# A nanobody against a Gemmatimonadota four helix bundle protein

An arginine stands out on the last helix of our target, a four helix bundle protein from Gemmatimonadota. Set among leucines and an isoleucine, it offers both a charged, hydrogen-bonding tip and a long aliphatic stem.

Target sequence: MGDFRKLVAWQEAKRLAVLSRDAISTLPRDEAFALGAQWRRAAYSVSLNIAEGATQSSPRQFRRYLEIAKGSLDELQGVLELAEALGYVSGTRLSELRLARTHCARLVTGLTRRIAALSGNASPRNASSGNR

Starting nanobody: QWQLVESGGGLVQAGGSLRLSCTASGFTISHRFFGWYRQTAGNEREWVAFITSIDITSYADSVKGRFTISRDNAKNTVYLQMNSLKPEDTAVYYCATFDERDIDDKNYWGQGTPVTVSS

Predicted structure:
């Protein structure tokens, strides 16, 4: 039905996943099943949930998957802070990860709010002028 | 300067059909989501239909099976085909849009097109 690859939010989530994979590959071996696993799960969850949401037949379900993606983006913020504190990432790599996460989070949040403002699937009173 | 303009409204008898258009000028609609809303005097706007930039659609229960939203990116236009019209469909119909790439909270609205369904 819909081609999720055309969504800029998905494209940014894909870029974040690639940056995350590269950073995870530099973690100490004993982190592979600890921080690395948690980081990988959160980073992949962002793009996969955006894609899953984009194939739904309803905007309400699309928004629900976007909210899951947002939760993973929030988790990634904590992951990046921890990775910096533990000395695993710094400098340009950390800056790129932070910018990518923040840009993706803004796109996902904006999309979620705007879908809610422009759609409804239950009550006629869910409709609005779009600016609440 | 860009605009979003609804057209196609008018007077129609119950059971009839109308096709509303929402045409954009000054910007393209390929990344835009659209909603149709309607409003009667003294009431809040009621959501009617929604279409994503990737052609996922949704409808209010009151119009399912009678109304169809569609888009034509080449004509820069979104349509609302309204069939089996009822007097309770009488309202001013508005389209609204946002770009999936925007990070602000603004929605852009057209001016509205009135629809009257007589019994």
């Amino acid at each position: 039905m819909g081609d999720f690859r055309k969504l800029v939010a998905w494209q940014e989530a894909k870029r974040l996943a690639v940056l995350s994979r590269d950073a995870i590959s530099t973690l100490p071996r004993d982190e592979a099943f600890a921080l690395g696993a948690q980081w990988r799960r959160a980073a992949y969850s962002v793009s996969l949930n955006i894609a899953e949401g984009a194939t739904q037949s309803s905007p309400r379900q699309f928004r629900r998957y976007l909210e899951i993606a947002k939760g993973s983006l929030d988790e990634l913020q904590g992951v990046l802070e921890l990775a910096e504190a533990l000395g695993y990432v710094s400098g340009t790599r950390l800056s790129e990860l932070r910018l990518a996460r923040t840009h993706c989070a803004r796109l996902v949040t904006g999309l979620t709010r705007r879908i809610a403002a422009l759609s409804g699937n239950a009550s006629p009173r869910n409709a609005s002028s779009g600016n609440r | 300067q860009w605009q979003l303009v609804e057209s196609g409204g008018g007077l129609v008898q119950a059971g009839g059909s109308l096709r509303l258009s929402c045409t954009a000028s000054g910007f393209t609609i390929s990344h835009r989501f659209f909603g149709w809303y309607r409003q009667t005097a003294g009431n809040e706007r009621e959501w009617v239909a929604f279409i994503t930039s990737i052609d996922i659609t949704s409808y209010a229960d009151s119009v399912k099976g009678r109304f169809t939203i569609s888009r034509d990116n080449a004509k820069n236009t979104v349509y609302l085909q309204m069939n089996s019209l009822k007097p309770e469909d009488t309202a001013v119909y508005y389209c609204a849009t946002f770009d999936e790439r925007d990070i602000d909270d603004k929605n852009y609205w057209g001016q509205g097109t009135p629809v009257t369904v007589s019994s």

That arginine is R114, with both chains numbered sequentially rather than by an antibody convention. At the outset, the binder's CDR3 hydrogen-bonds to it, while binder F33, F50 and F98 cover a hydrophobic surface around target L111, I115 and L118. All structures and outcomes here are computed, and none of these binders has been made or assayed. Each mutant is built on, and compared with, the best design so far, the incumbent.

## 1. F50P

The F50P mutant is predicted to bind the target worse. In CDR2, F50 rests against target P59, I115, L118 and S119, and with proline there the binder has no reliable placement. Proline removes both the aromatic ring and a backbone amide hydrogen, so lost packing and a distorted strand are each plausible causes. The starting design remains the incumbent.

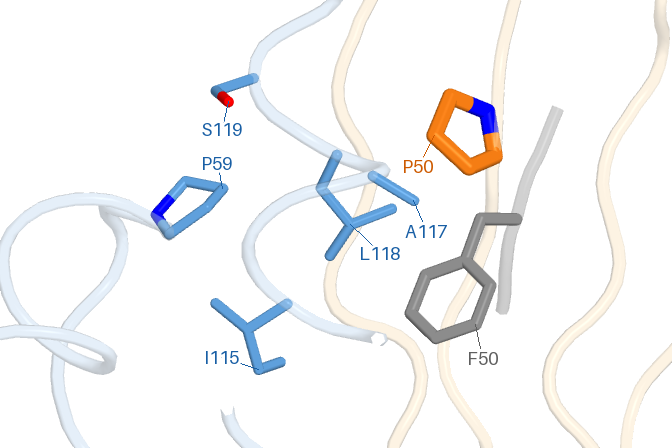
F50P, with the old side chain in gray, the new one in orange, and target P59, I115, A117, L118 and S119 in blue. Here and below, any dashes link polar atoms that lie close in one sampled model; the description keeps to bonds found in a majority of the models.

## 2. K106Q

In the prediction, K106Q makes the binder stickier toward the target. Lysine and glutamine at this CDR3 position both hydrogen-bond to target R114 through their backbone, and elsewhere binder I56 picks up target T55. Since the local bond is unchanged, the benefit may come from removing a positive charge beside an arginine-rich helix. This mutant becomes the incumbent.

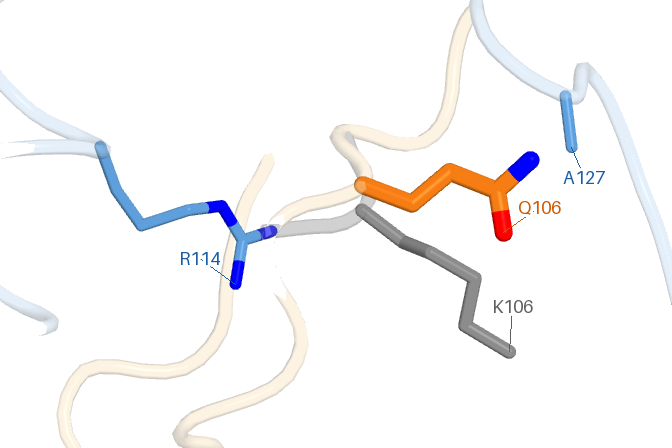
K106Q near target R114 and A127, with the old binder superposed on the new pose.

## 3. R101W

In this model, R101W appears to leave the binder far worse at binding. R101 in CDR3 leans on target V8, whereas the tryptophan mutant settles into no convincing complex. A flexible arginine can lay its stem against valine and keep its tip in water, which a broad, rigid indole may be unable to mimic. R101 stays.

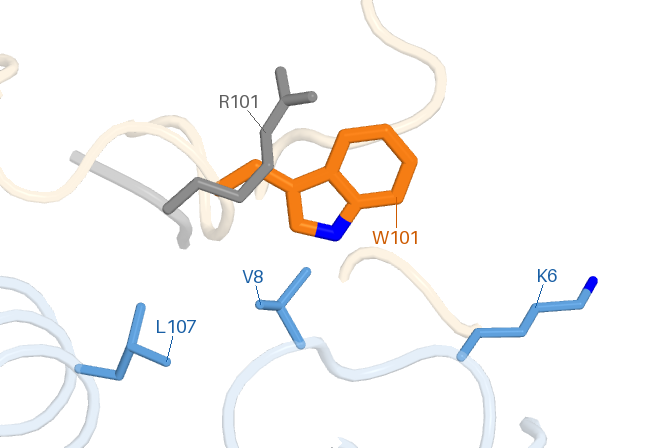
R101W beside target K6, V8 and L107.

## 4. D105S

The modeled complex suggests that D105S greatly loosens binding. In the incumbent, this CDR3 aspartate lies against target R113. Serine gives that up for a backbone hydrogen bond to target R114, binder I103 gains one too, and binder I56 shifts from target T55 to A54. The added bonds apparently cannot make up for losing a negative charge beside the arginines, and the mutation is dropped.

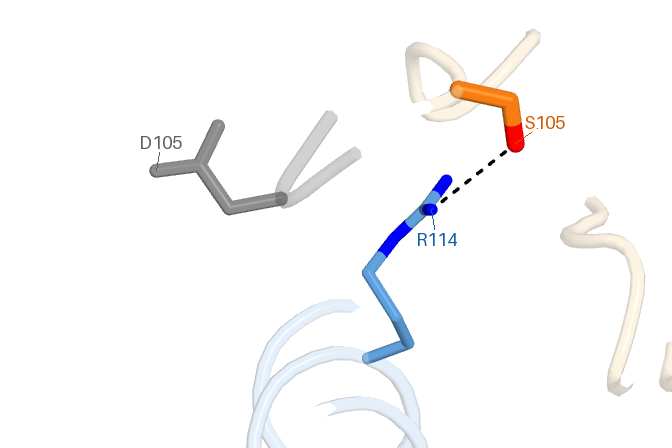
D105S and target R114, with the old binder superposed on the new pose.

## 5. G35F

The G35F mutant should bind about as well as the incumbent, according to the model. G35 in CDR1 only grazes target L118, while phenylalanine packs against L118 and S119. Binder S58 also gains a hydrogen bond to the backbone of target S57. However, binder F50 loses target I115 and L118, and Q106 loses its bond to R114. The new ring seems to trade one set of contacts for another, so glycine is retained.

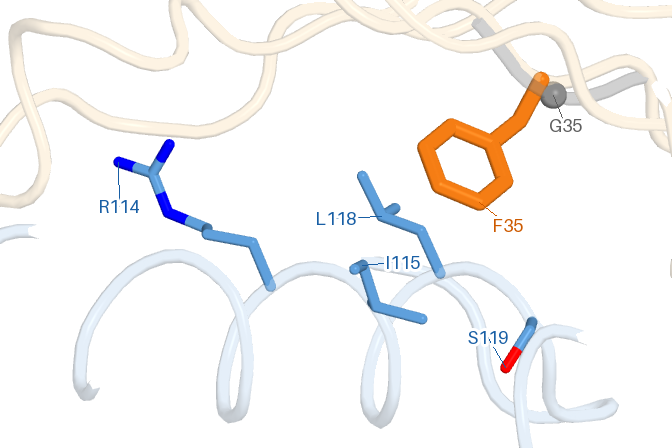
G35F among target R114, I115, L118 and S119.

## 6. N107V

Given N107V, the binder is expected to bind the target better. The CDR3 asparagine hydrogen-bonds to target R114, whereas valine nestles against both R114 and L118. Binder D99 gains a backbone hydrogen bond to R114 and D104 a salt bridge, although backbone bonds from Q106 to R114 and from W47 to target N121 disappear. Valine probably suits the arginine's stem and the adjacent leucine, leaving the charged tip to other partners. This is the new incumbent.

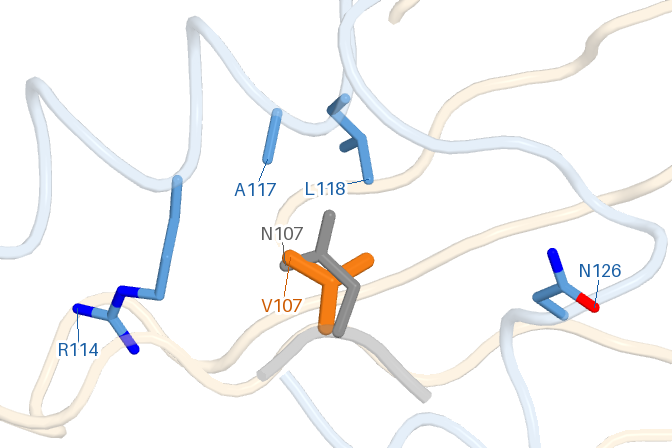
N107V with target R114, A117, L118 and N126.

## 7. V107K

The V107K mutant is predicted to bind far worse. In place of valine's snug contact with target R114 and L118, we get no trustworthy pose. Lysine would bring a positive charge up against an arginine and a leucine, which plausibly explains why this spot accepts neutral asparagine, prefers valine and rejects lysine. V107 is kept.

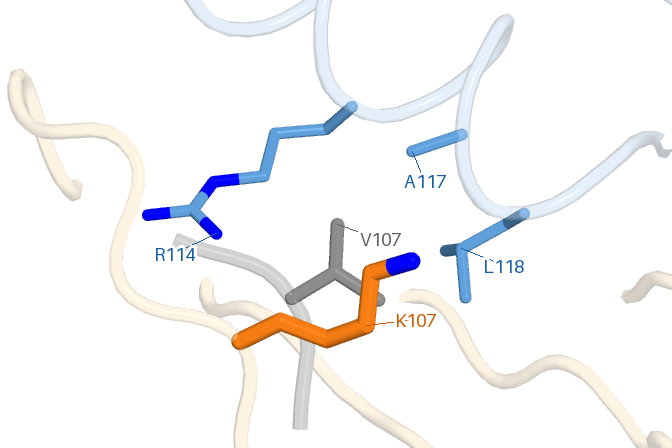
V107K beside target R114, A117 and L118.

## 8. D105Q

As modeled, D105Q renders the binder less sticky. In the present incumbent, D105 both touches target R113 and forms a salt bridge with it; glutamine instead makes a backbone hydrogen bond to R114. Binder D99 and D102 lose their own backbone bonds to R114, and D104 moves its salt bridge to target R106. With serine and glutamine both falling short, the charge at binder position 105 probably helps align the loop. Aspartate stays.

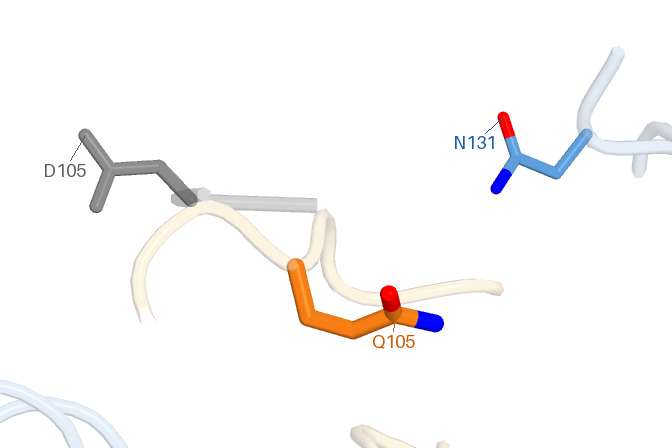
D105Q and target N131, with the old binder superposed on the new pose.

## 9. R32N

In this model, R32N appears to leave the binder better at binding. Neither residue at this CDR1 position keeps up any contact with the target, though framework Y37 gains a hydrogen bond to the backbone of target G120. Shedding positive charge may help against so basic a site, but the local contacts do not explain the result. R32N joins K106Q and N107V in the incumbent.

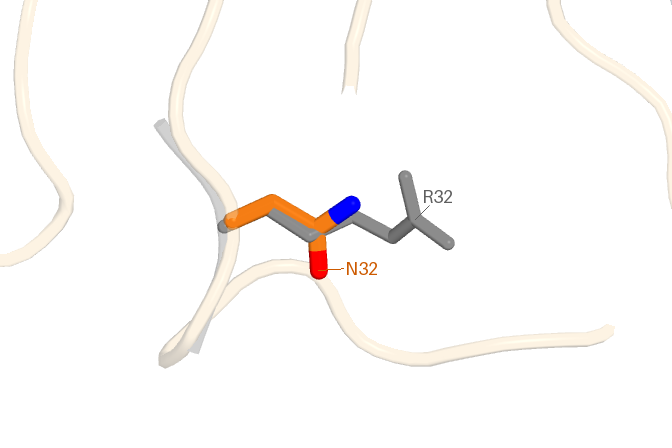
R32N, with no target residue near enough to be drawn.

## 10. E100F

The calculation suggests that E100F sharply loosens binding relative to the incumbent. E100 in CDR3 lies along target L7 and V8 and hydrogen-bonds to the V8 backbone. With phenylalanine, the binder cannot be placed with confidence. Those hydrophobic neighbors might look inviting, but a phenyl ring cannot replace the hydrogen bond and may be too wide. The incumbent stands.

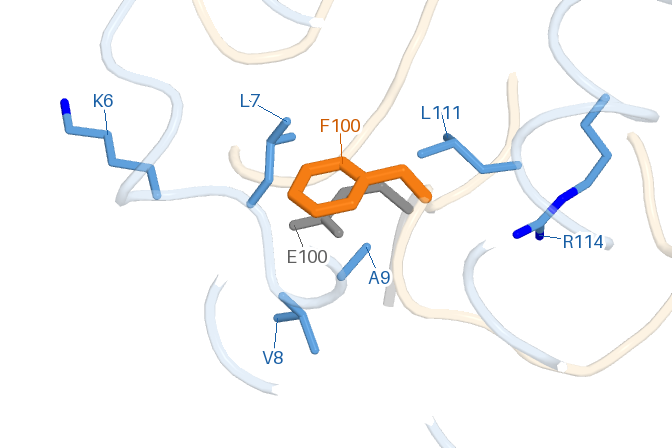
E100F superposed on the earlier pose, among target K6, L7, V8, A9, L111 and R114.

## 11. F98T

The F98T mutant is expected to bind much less avidly than the incumbent. F98 in CDR3 spans target L111, R114, I115 and L118, of which threonine reaches only R114 and L118. Binder F33 also loses target L7 and F62, while I56 slips from target T55 to A54. The smaller side chain likely hollows out the hydrophobic center and unsettles its neighbors. F98 is retained.

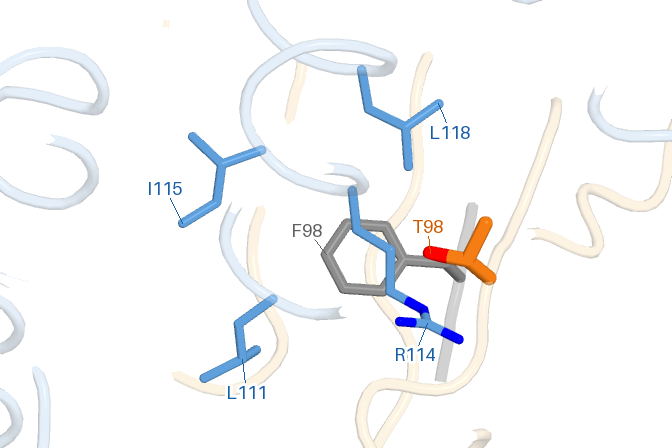
F98T against target L111, R114, I115 and L118.

## 12. T97Y

With T97Y, the binder is predicted to bind much as before. T97, at the base of CDR3, just brushes target L118, and tyrosine makes only glancing contact with L118 and R132. The extra bulk seems to find little to grip or disturb, so the mutation is not carried forward.

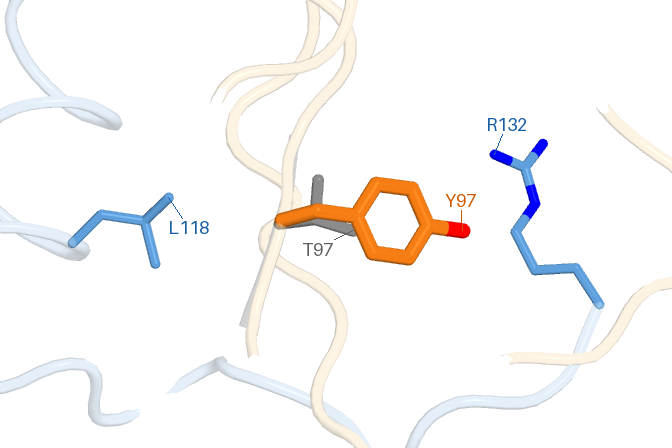
T97Y near target L118 and R132.

## 13. E100W

The E100W mutant is computed to bind far worse. Glutamate's packing against target L7 and V8 and its bond to the V8 backbone give way to an uncertain pose, as with phenylalanine. Both results suggest a need for a slim hydrogen-bond acceptor, although neither separates size from charge or hydrogen bonding. E100 stays.

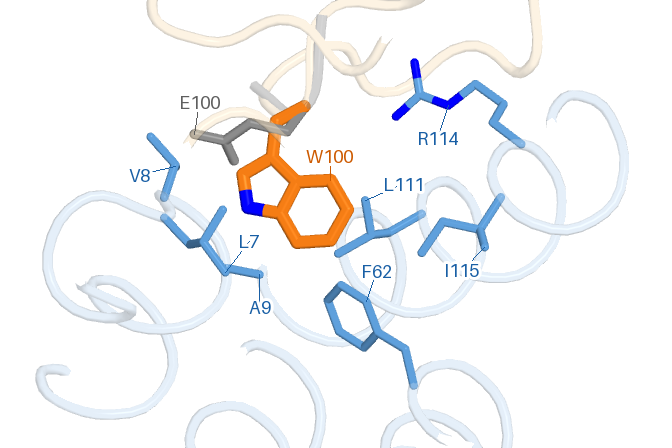
E100W superposed on the earlier pose, among target L7, V8, A9, F62, L111, R114 and I115.

## 14. H31G

In the prediction, H31G makes the binder much less sticky. H31 in CDR1 only skims target K6 and V8, and glycine has no lasting contact, which hardly accounts for so large an effect. Farther off, binder I103 loses target R106 and L107, and I56 loses target T55, though E100 gains a bond to the backbone of target A9. Glycine may loosen CDR1 and the loops beside it. Histidine is kept.

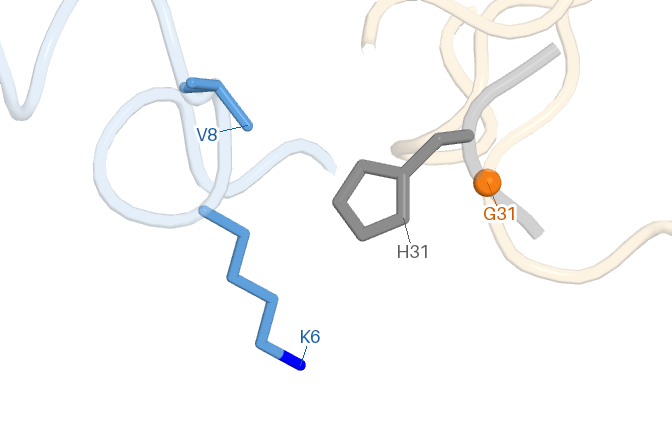
H31G beside target K6 and V8.

## 15. D102G

In this model, D102G appears to leave the binder worse at binding. The backbone hydrogen bond from this CDR3 position to target R114 survives. In the framework, Y37 exchanges its bonds to the backbone of target A117 and G120 for L118, and W47 loses its bond to L118. Binder W47 and I54 gain packing with target P59 and F4, respectively. Lost negative charge or a floppier loop could explain the decline, and D102 remains.

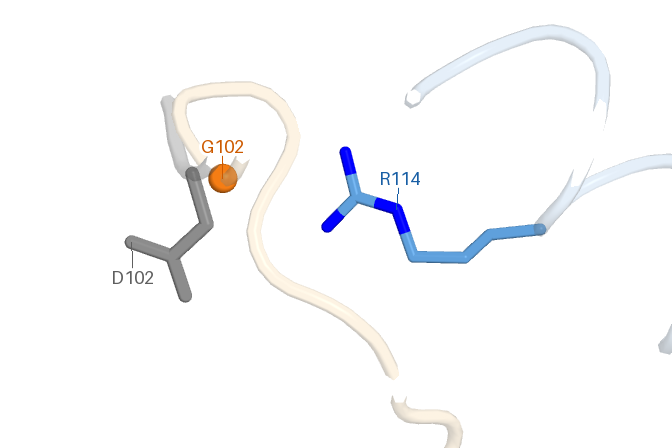
D102G next to target R114.

## 16. S58Q

The modeled complex suggests that S58Q loosens binding. Serine and glutamine at this CDR2 position both sit against target P59. Binder F50 gains target S119, and binder I56 leaves target T55 for target A54 and S58, while binder V107 loses target L118. The longer side chain may nudge the binder away from its central packing. The mutation is set aside.

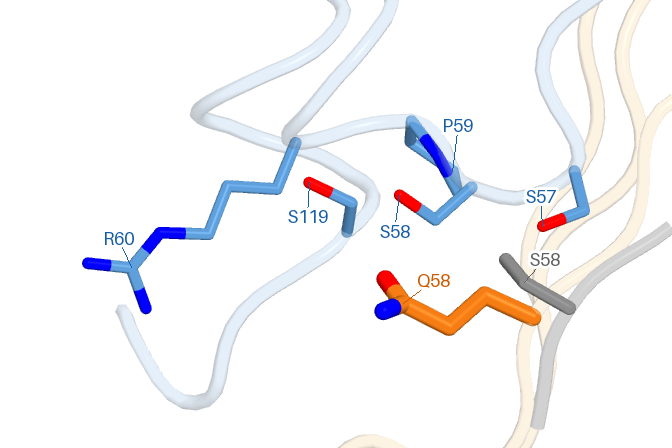
Binder mutation S58Q with target S57, S58, P59, R60 and S119.

## What this target wants

The best design of the series carries K106Q, N107V and R32N. It is predicted to bind far better than the start, with a confidently modeled interface.

Final sequence: QWQLVESGGGLVQAGGSLRLSCTASGFTISHNFFGWYRQTAGNEREWVAFITSIDITSYADSVKGRFTISRDNAKNTVYLQMNSLKPEDTAVYYCATFDERDIDDQVYWGQGTPVTVSS

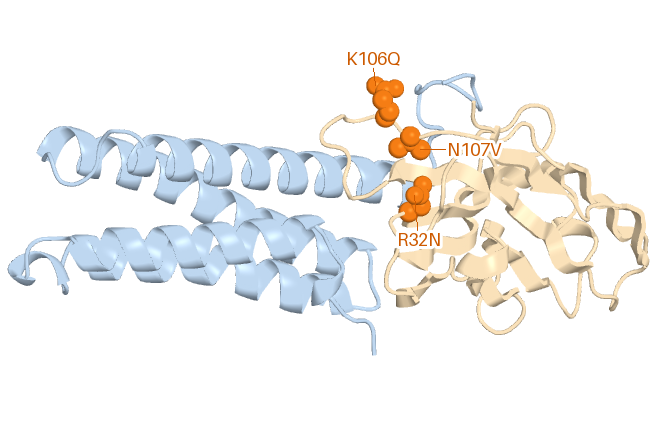
The whole final complex, with the target in pale blue, the binder in pale orange and the side chains that differ from the start as orange spheres.

The predictions favor an aromatic center, with binder F33, F50 and F98 covering the surface around target L111, I115 and L118, and framework Y37 and W47 bonding to the target backbone alongside. Target R114 seems best served by a small hydrophobic residue at binder position 107, with CDR3 backbone groups and D104 as its polar partners. Acidic side chains are preferred at binder positions 100, 102 and 105, and neutral amides fare better than positive charges at 32 and 106.

In the binder, the models argue against lysine at 107, proline at 50, a small residue at 98, bulky rings at 100 or 101, glutamine at 58, and glycine at 31 or 102. Extra rings at 35 and 97 bring no predicted gain. What they favor overall is the existing hydrophobic center, bordered by an acidic CDR3 that complements the target's arginines.